Mutations in a minibinder designed against a Streptomyces transcriptional regulator

The target was a helix-turn-helix transcriptional regulator from Streptomyces.

Target sequence: MARIGLDDHEGICGVAAAISVIDGKWKTTLLWLLESGPHRPGELRRKVPRLSEKVLTQALREMEEDGIVHRETHDVVPLKTVYSLTEQGLALSRVLAPLSDWGHGHLDWLAEARRAAS

Starting minibinder: GVEVDRFGDIFIVSLFLEHPDRHVSSLTVHRIIMRIMAEIEGARAMAVPKNEPSEKAQILVKIRNEDDIPRVIEIGREGVAAQ

A model of the two together, with the target as the first chain:
Amino acid sequence: MARIGLDDHEGICGVAAAISVIDGKWKTTLLWLLESGPHRPGELRRKVPRLSEKVLTQALREMEEDGIVHRETHDVVPLKTVYSLTEQGLALSRVLAPLSDWGHGHLDWLAEARRAAS
Amino acid sequence: GVEVDRFGDIFIVSLFLEHPDRHVSSLTVHRIIMRIMAEIEGARAMAVPKNEPSEKAQILVKIRNEDDIPRVIEIGREGVAAQ
Repeated sequence: MARIGLDDHEGICGVAAAISVIDGKWKTTLLWLLESGPHRPGELRRKVPRLSEKVLTQALREMEEDGIVHRETHDVVPLKTVYSLTEQGLALSRVLAPLSDWGHGHLDWLAEARRAAS
Repeated sequence: GVEVDRFGDIFIVSLFLEHPDRHVSSLTVHRIIMRIMAEIEGARAMAVPKNEPSEKAQILVKIRNEDDIPRVIEIGREGVAAQ
């Protein structure tokens, strides 16, 4: 999956940048789950069993790269890794709420349009 | 049909039809989500992505008052029946 490089874009808008951060099948779900507080990877997988370890690890790495997730590793045996939202991740979560409201409101239109096309 | 499981602060609501050839549509799922959030104060819900189209539809739900879970179930059942 290609990620937009900001140096490669002339005049990139803030909406496009925000979309690139949440782009991916599972990132909005992970953001939503992490709103409740820190989670170990196993806790996330128990809440979403369909989410494989490989996919979870990759999504969390990308979210960490984008500055919305923080990873903390405790030097204990066995090693304990905990993920949480950064201040920027929490801010992103808050601004996504009205976008979600708009999307839900538009779903009736999409359903009607797609029923007619079929 | 509706099944509910709890994990921590999250209720996992599974939605299904009795016939093996029919599936709960994504539109039905989103309509159920909107009803949950509209009818239950403080409720938050989101759909669980599918890896395969044949997987059961699932919703993650957070509620302020667990006494509202029977209403969540009722909304789910009504939504599935209306499909």

All structures and binding effects described here were predicted rather than measured, and experiments could give different results.

The first candidate carried M46H, in the binder's third strand, where methionine had rested against target T29 and W32. It scored far below the starting design, which remained the parent. No reliable complex was predicted, possibly because a rigid, polar ring could not fit beside the tryptophan as a flexible, nonpolar chain had.

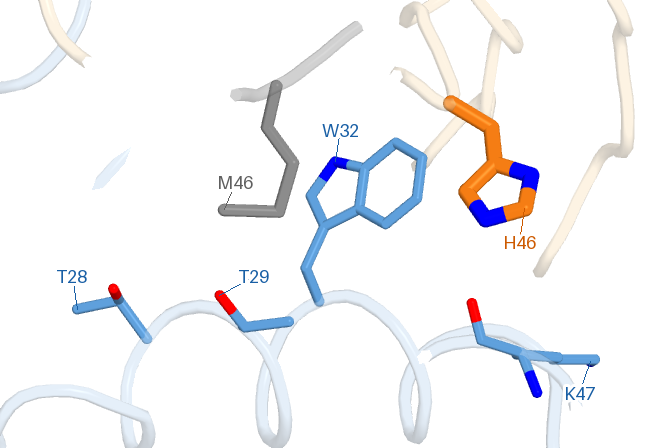
M46H, overlaid on the parent's pose near target T28, T29, W32 and K47, with the old side chain in gray, the new one in orange and target residues in blue. Here and below, any dashes link polar atoms that lie close in one sampled model; a bond that most other predictions lack is treated as absent in the text.

F11L replaced a second-strand phenylalanine that had no consistent contact with the target. Predicted binding was improved, and this candidate became the parent. The leucine also stayed out of the interface, and binder N51 lost a hydrogen bond to target K25. The contacts did not explain the gain, which may have come from packing within the binder.

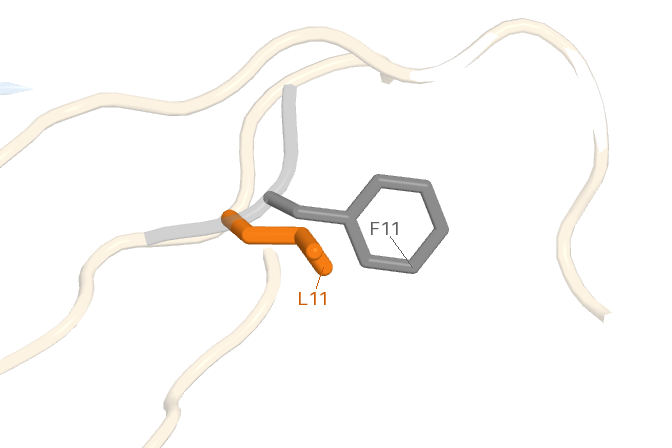
F11L, with no target residue near enough to be shown.

A57P altered a fourth-strand residue that did not regularly touch the target. The candidate scored far below the parent and could not be placed on the target with confidence. Proline lacks an amide hydrogen and restricts the backbone, so it may have distorted the stretch between binder K56 and Q58, both of which engaged target R50.

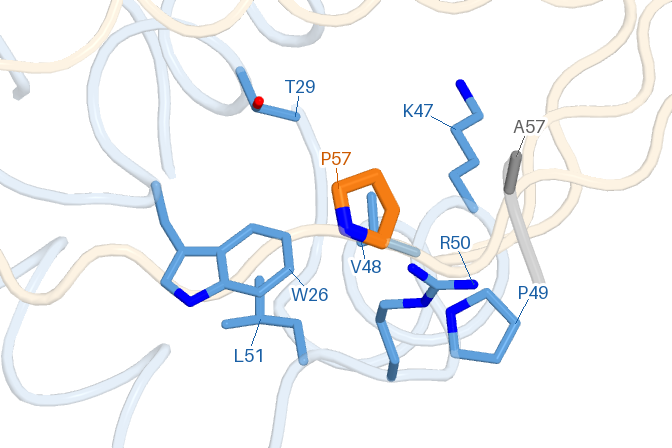
A57P, overlaid on the parent's pose, with target W26, T29, K47, V48, P49, R50 and L51.

D9E/P49K changed two loop residues. Binder D9 had formed a hydrogen bond with target S36 and a salt bridge with target K47. Binder P49 had lain against target K25 and W26, its backbone hydrogen-bonded to target R50. Predicted binding was sharply reduced, and no dependable binding mode emerged. A lysine near target K25 and R50 may have been repelled, although D9E could also have contributed.

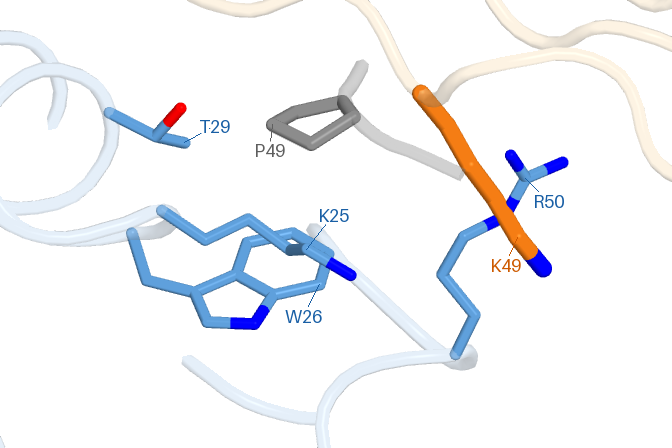
P49K, overlaid on the parent's pose, with target K25, W26, T29 and R50.

In P49D/K56R, the same proline was replaced along with binder K56, a loop residue whose backbone also bonded to target R50. This pair scored far below the parent, leaving the position of the binder uncertain. Since neither charge had fared well at position 49, proline's shape or rigidity may have mattered more than electrostatics, but neither mutation was tested alone.

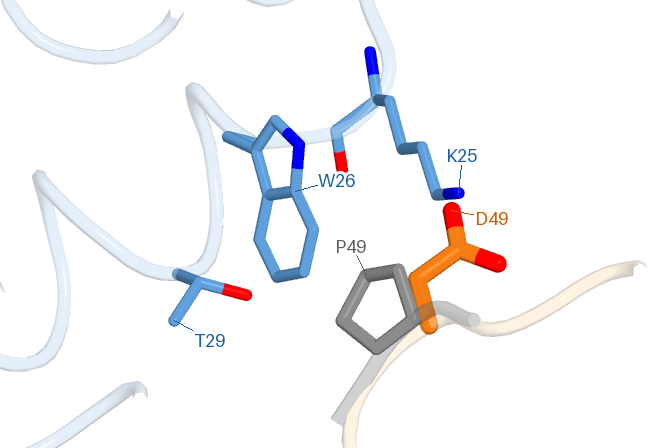
P49D beside target K25, W26 and T29.

R44K/V48Y combined a third-strand mutation with one in the following loop. Binder R44 had leaned on target W32 and formed a salt bridge with target E35, while binder V48 had touched target W26 and R50. Predicted binding was greatly reduced, and no convincing complex was obtained. Lysine preserved the charge, so crowding by the bulky tyrosine seemed the likelier cause.

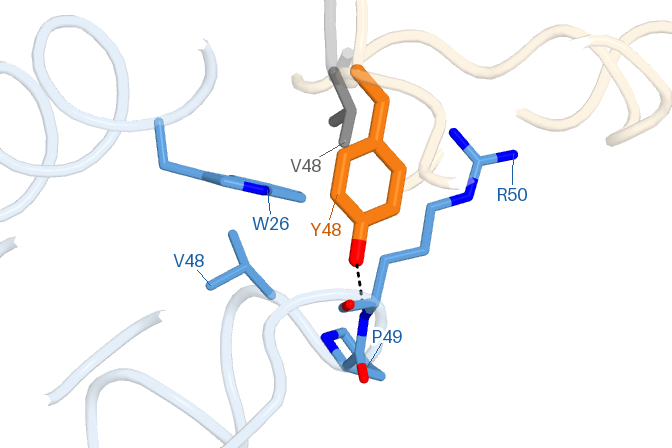
V48Y with target W26, V48, P49 and R50.

N51W/K62S replaced a loop asparagine that bonded to the backbone of target R50, and a fourth-strand lysine that lay along target W32 and bonded to its backbone. The candidate scored below the parent. Both hydrogen bonds disappeared: binder W51 rested on target K25, and the short S62 only grazed target W32. Binder F7 also lost contact with target E43 and K47, and binder V48 with target R50. The new tryptophan contact apparently did not make up for these losses.

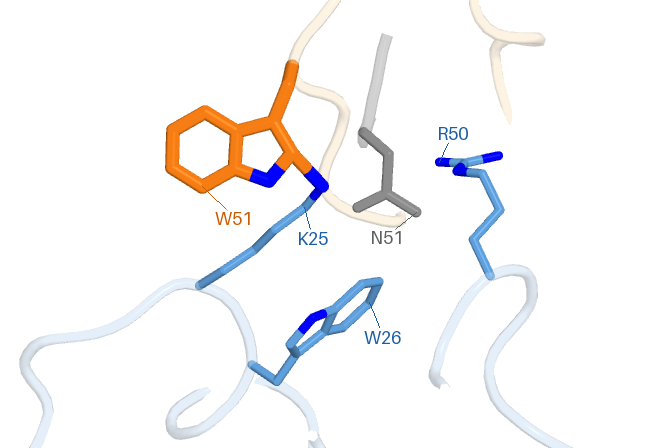
N51W near target K25, W26 and R50.

R44N, on its own, replaced the arginine that contacted target W32 and E35. Predicted binding was essentially unchanged, and the parent was retained. Asparagine still touched target W32 but made no salt bridge, and binder Q58 lost a hydrogen bond to target R50. The charge pair with E35 therefore appeared to be dispensable.

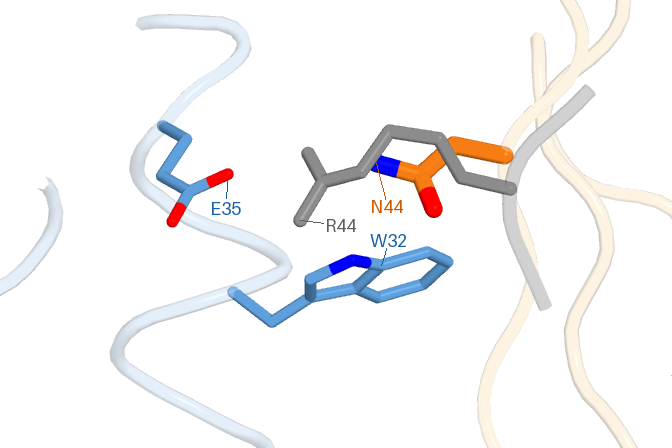
R44N beside target W32 and E35.

L60M changed a fourth-strand leucine that sat against target W32. Predicted binding was reduced. Methionine reached target T29 and L33 as well as W32, but binder F7 parted from target E43, and binder V48 from target R50. The longer chain may have gained local contact at the expense of the fit elsewhere.

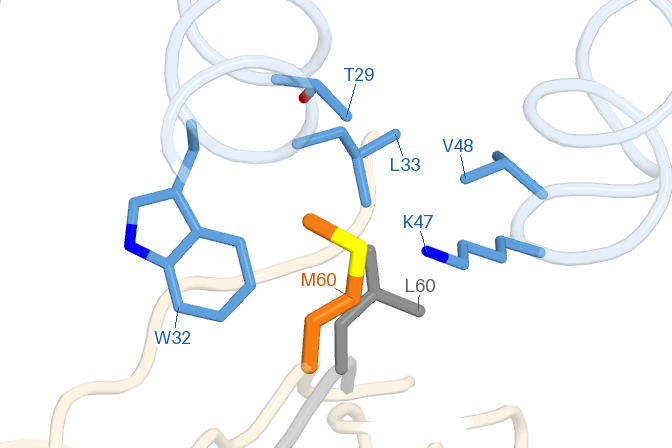
L60M among target T29, W32, L33, K47 and V48.

I12L/M34I exchanged one hydrophobic residue for another at two sites. Binder I12, in the second strand, had touched target K47, and binder M34, in the first helix, had touched target H104. The candidate scored above the parent and replaced it, so both mutations were carried forward with F11L. L12 now met target P49, while I34 stayed on H104. Binder D9 lost its bonds to target S36 and K47, and binder F7 its contact with target E43. A better nonpolar fit may have outweighed those losses, though neither mutation could be credited separately.

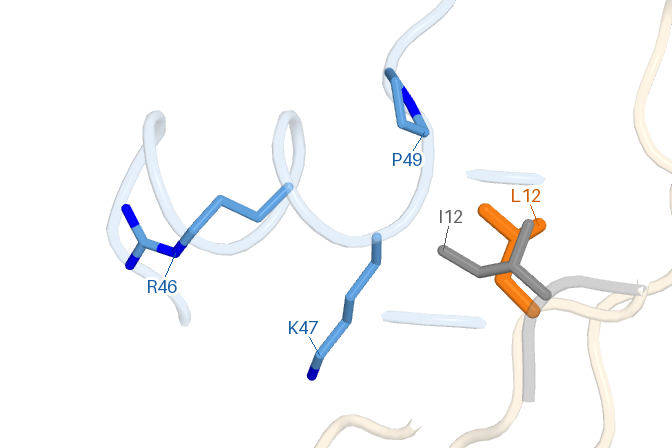
I12L near target R46, K47 and P49.

K50G removed the side chain of a loop residue that bonded to target K25 through its backbone. It scored below the parent. That bond survived, binder R31 gained a salt bridge to target D108, and binder N51 regained its hydrogen bond to target K25. The contacts thus offered no explanation, but glycine may have made the loop too flexible.

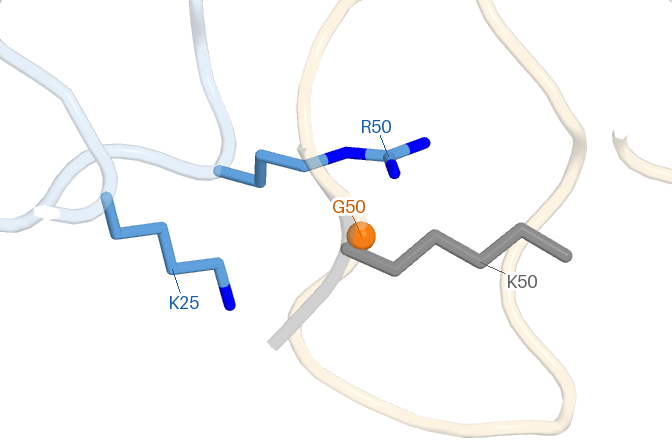
K50G with target K25 and R50.

A47Y/V61M enlarged residues in the third and fourth strands. Binder A47 had made no lasting target contact, and V61 had only brushed target W32. Predicted binding was strongly reduced. Neither new side chain engaged the target any further, although binder M37 now touched target H104 and binder N51 bonded to target K25. These changes did not account for the loss, and the added bulk may instead have strained the binder's own fold.

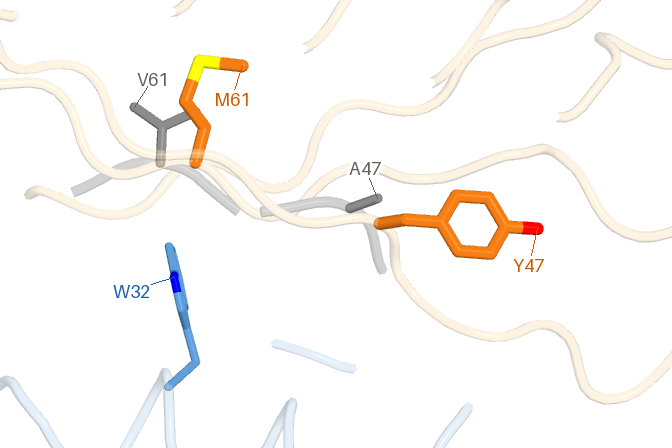
A47Y and V61M, shown with target W32.

E55Y replaced a loop glutamate that lay against target R50 and formed a salt bridge with it. The result scored far below the parent. Tyrosine found no stable contact with the target, and a regained bond between binder N51 and target K25 did not compensate. Unlike the salt bridge to target E35, this charge pair appeared important, perhaps because it positioned R50 for its other bonds to the binder.

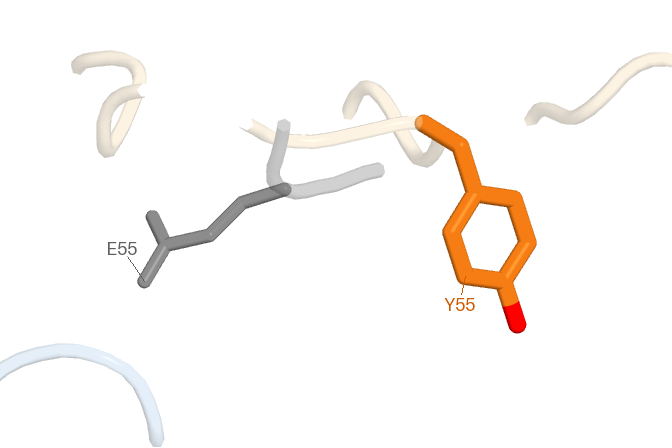
E55Y, with the parent overlaid on the candidate's pose and no target residue close enough to be shown.

I33L/P49V altered a first-helix residue in marginal contact with target H104, together with the proline that met target K25, W26 and R50. Predicted binding was greatly reduced, and the complex could not be modelled reliably. Even a small nonpolar residue may have been unable to shape the loop as proline did, although an effect of I33L could not be excluded.

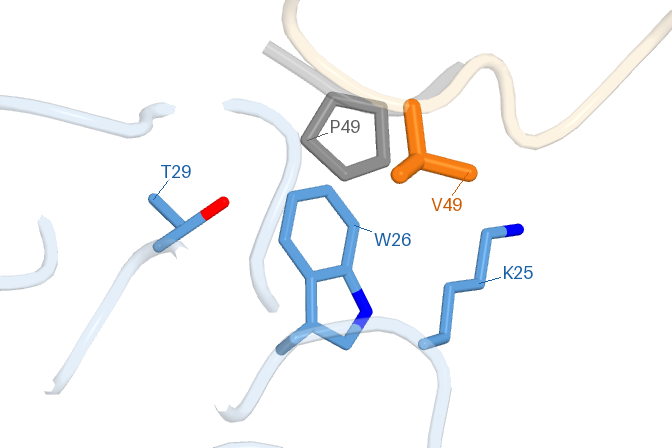
P49V beside target K25, W26 and T29.

I34R/R44K changed the helix residue resting on target H104 and the strand arginine on target W32, which in this parent no longer paired with E35. The candidate scored above the parent, and both mutations were kept. R34 maintained the contact with H104 and added a salt bridge to target D108, while K44 stayed against W32. Binder H30 lost a hydrogen bond to the backbone of H104. Arginine's ability to pack with its stem and pair with an acid at its tip offered a plausible reason for the gain, but I34R was not tested alone. The tolerance of K44 here also pointed to V48Y as the earlier liability.

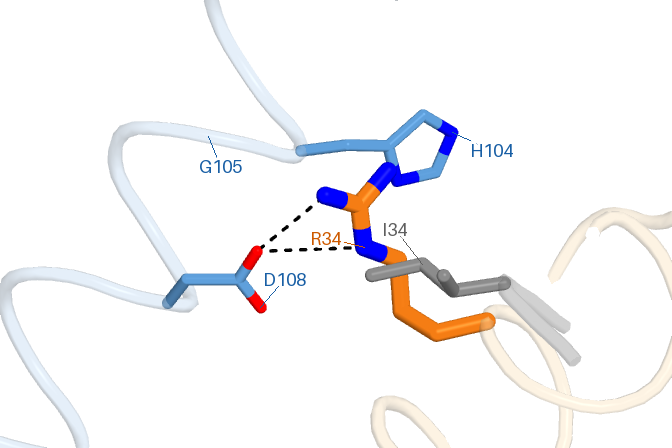
I34R with target H104, G105 and D108.

N51F/L60A replaced the asparagine bonded to the backbone of target R50 and the leucine that now touched target W32 and L33. It scored far below the parent. F51 gave up the hydrogen bond and met target V55, while A60 reached W32 but not L33. Binder K62 switched its hydrogen bond from target S36 to the W32 backbone, binder D9 paired again with target K47, and binder I10 met target L33. These rearrangements probably could not offset the lost loop bond, the smaller side chain at position 60, or both.

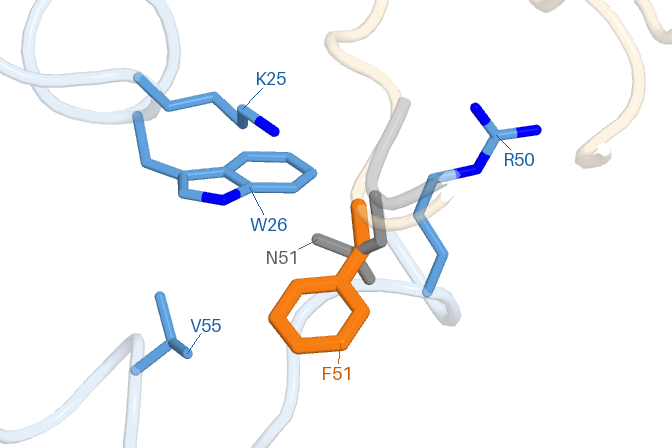
N51F near target K25, W26, R50 and V55.

L12Q/P49I changed the binder leucine that rested on target P49, and the binder's own P49, which contacted target K25, W26 and R50. Predicted binding was sharply reduced. Q12 bonded to the backbone of target R46 and K47, and I49 preserved the proline's contacts. Binder D9 bonded to target S36 and K47 and binder I10 met target L33, but binder F7 left target R46 and K47, and binder H30 lost its hydrogen bond to target D108. The polar glutamine may have disturbed nearby packing, or the loop may have needed proline's rigidity.

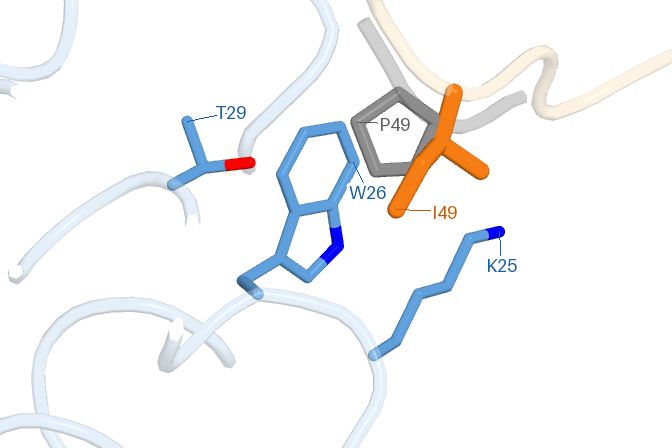
P49I beside target K25, W26 and T29.

The best design overall was F11L/I12L/M34R/R44K relative to the start. It scored far above the starting design, and its interface was predicted with confidence.

Final minibinder: GVEVDRFGDILLVSLFLEHPDRHVSSLTVHRIIRRIMAEIEGAKAMAVPKNEPSEKAQILVKIRNEDDIPRVIEIGREGVAAQ

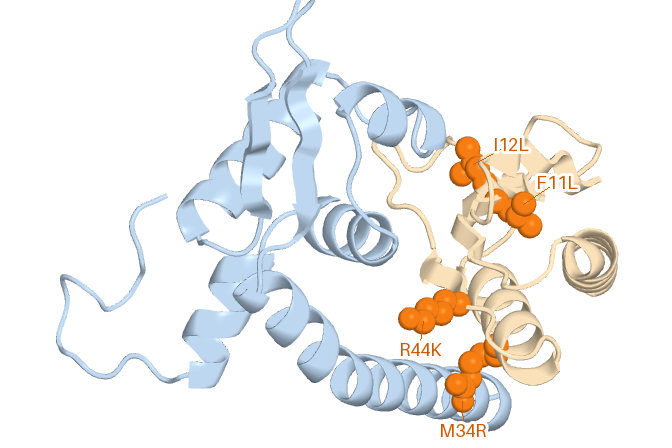
The final complex, with the target in pale blue, the binder in pale orange and side chains that differ from the start as orange spheres.

Taken together, the predictions favored a binder that covered target W32 and its neighbours T29 and L33 with nonpolar side chains of suitable shape, namely M46 and L60, flanked by the long K62. Binder position 44 also touched W32 but accepted arginine, asparagine or lysine. Around target K25, W26 and R50, they favored the original binder loop: compact V48 and P49, backbone hydrogen bonds from positions 49, 50 and 56, a polar N51 and an acidic E55, supported by Q58. Binder F7, I10 and L12 supplied nonpolar contact with target R46, K47 and P49, while binder H30 and R34 combined packing on target H104 with polar bonds to D108. Away from the interface, leucine was preferred to phenylalanine at binder position 11.

The predictions disfavored histidine at binder position 46, glycine at 50, tyrosine at 55, proline at 57 and methionine at 60. On the less direct evidence of paired mutations, they also argued against replacing binder P49, putting large aromatic residues at 47, 48 or 51, shortening 60 or 62, and making 12 polar. Added contacts alone did not ensure better predicted binding, and every improvement left M46, L60 and the loop facing target R50 unmutated.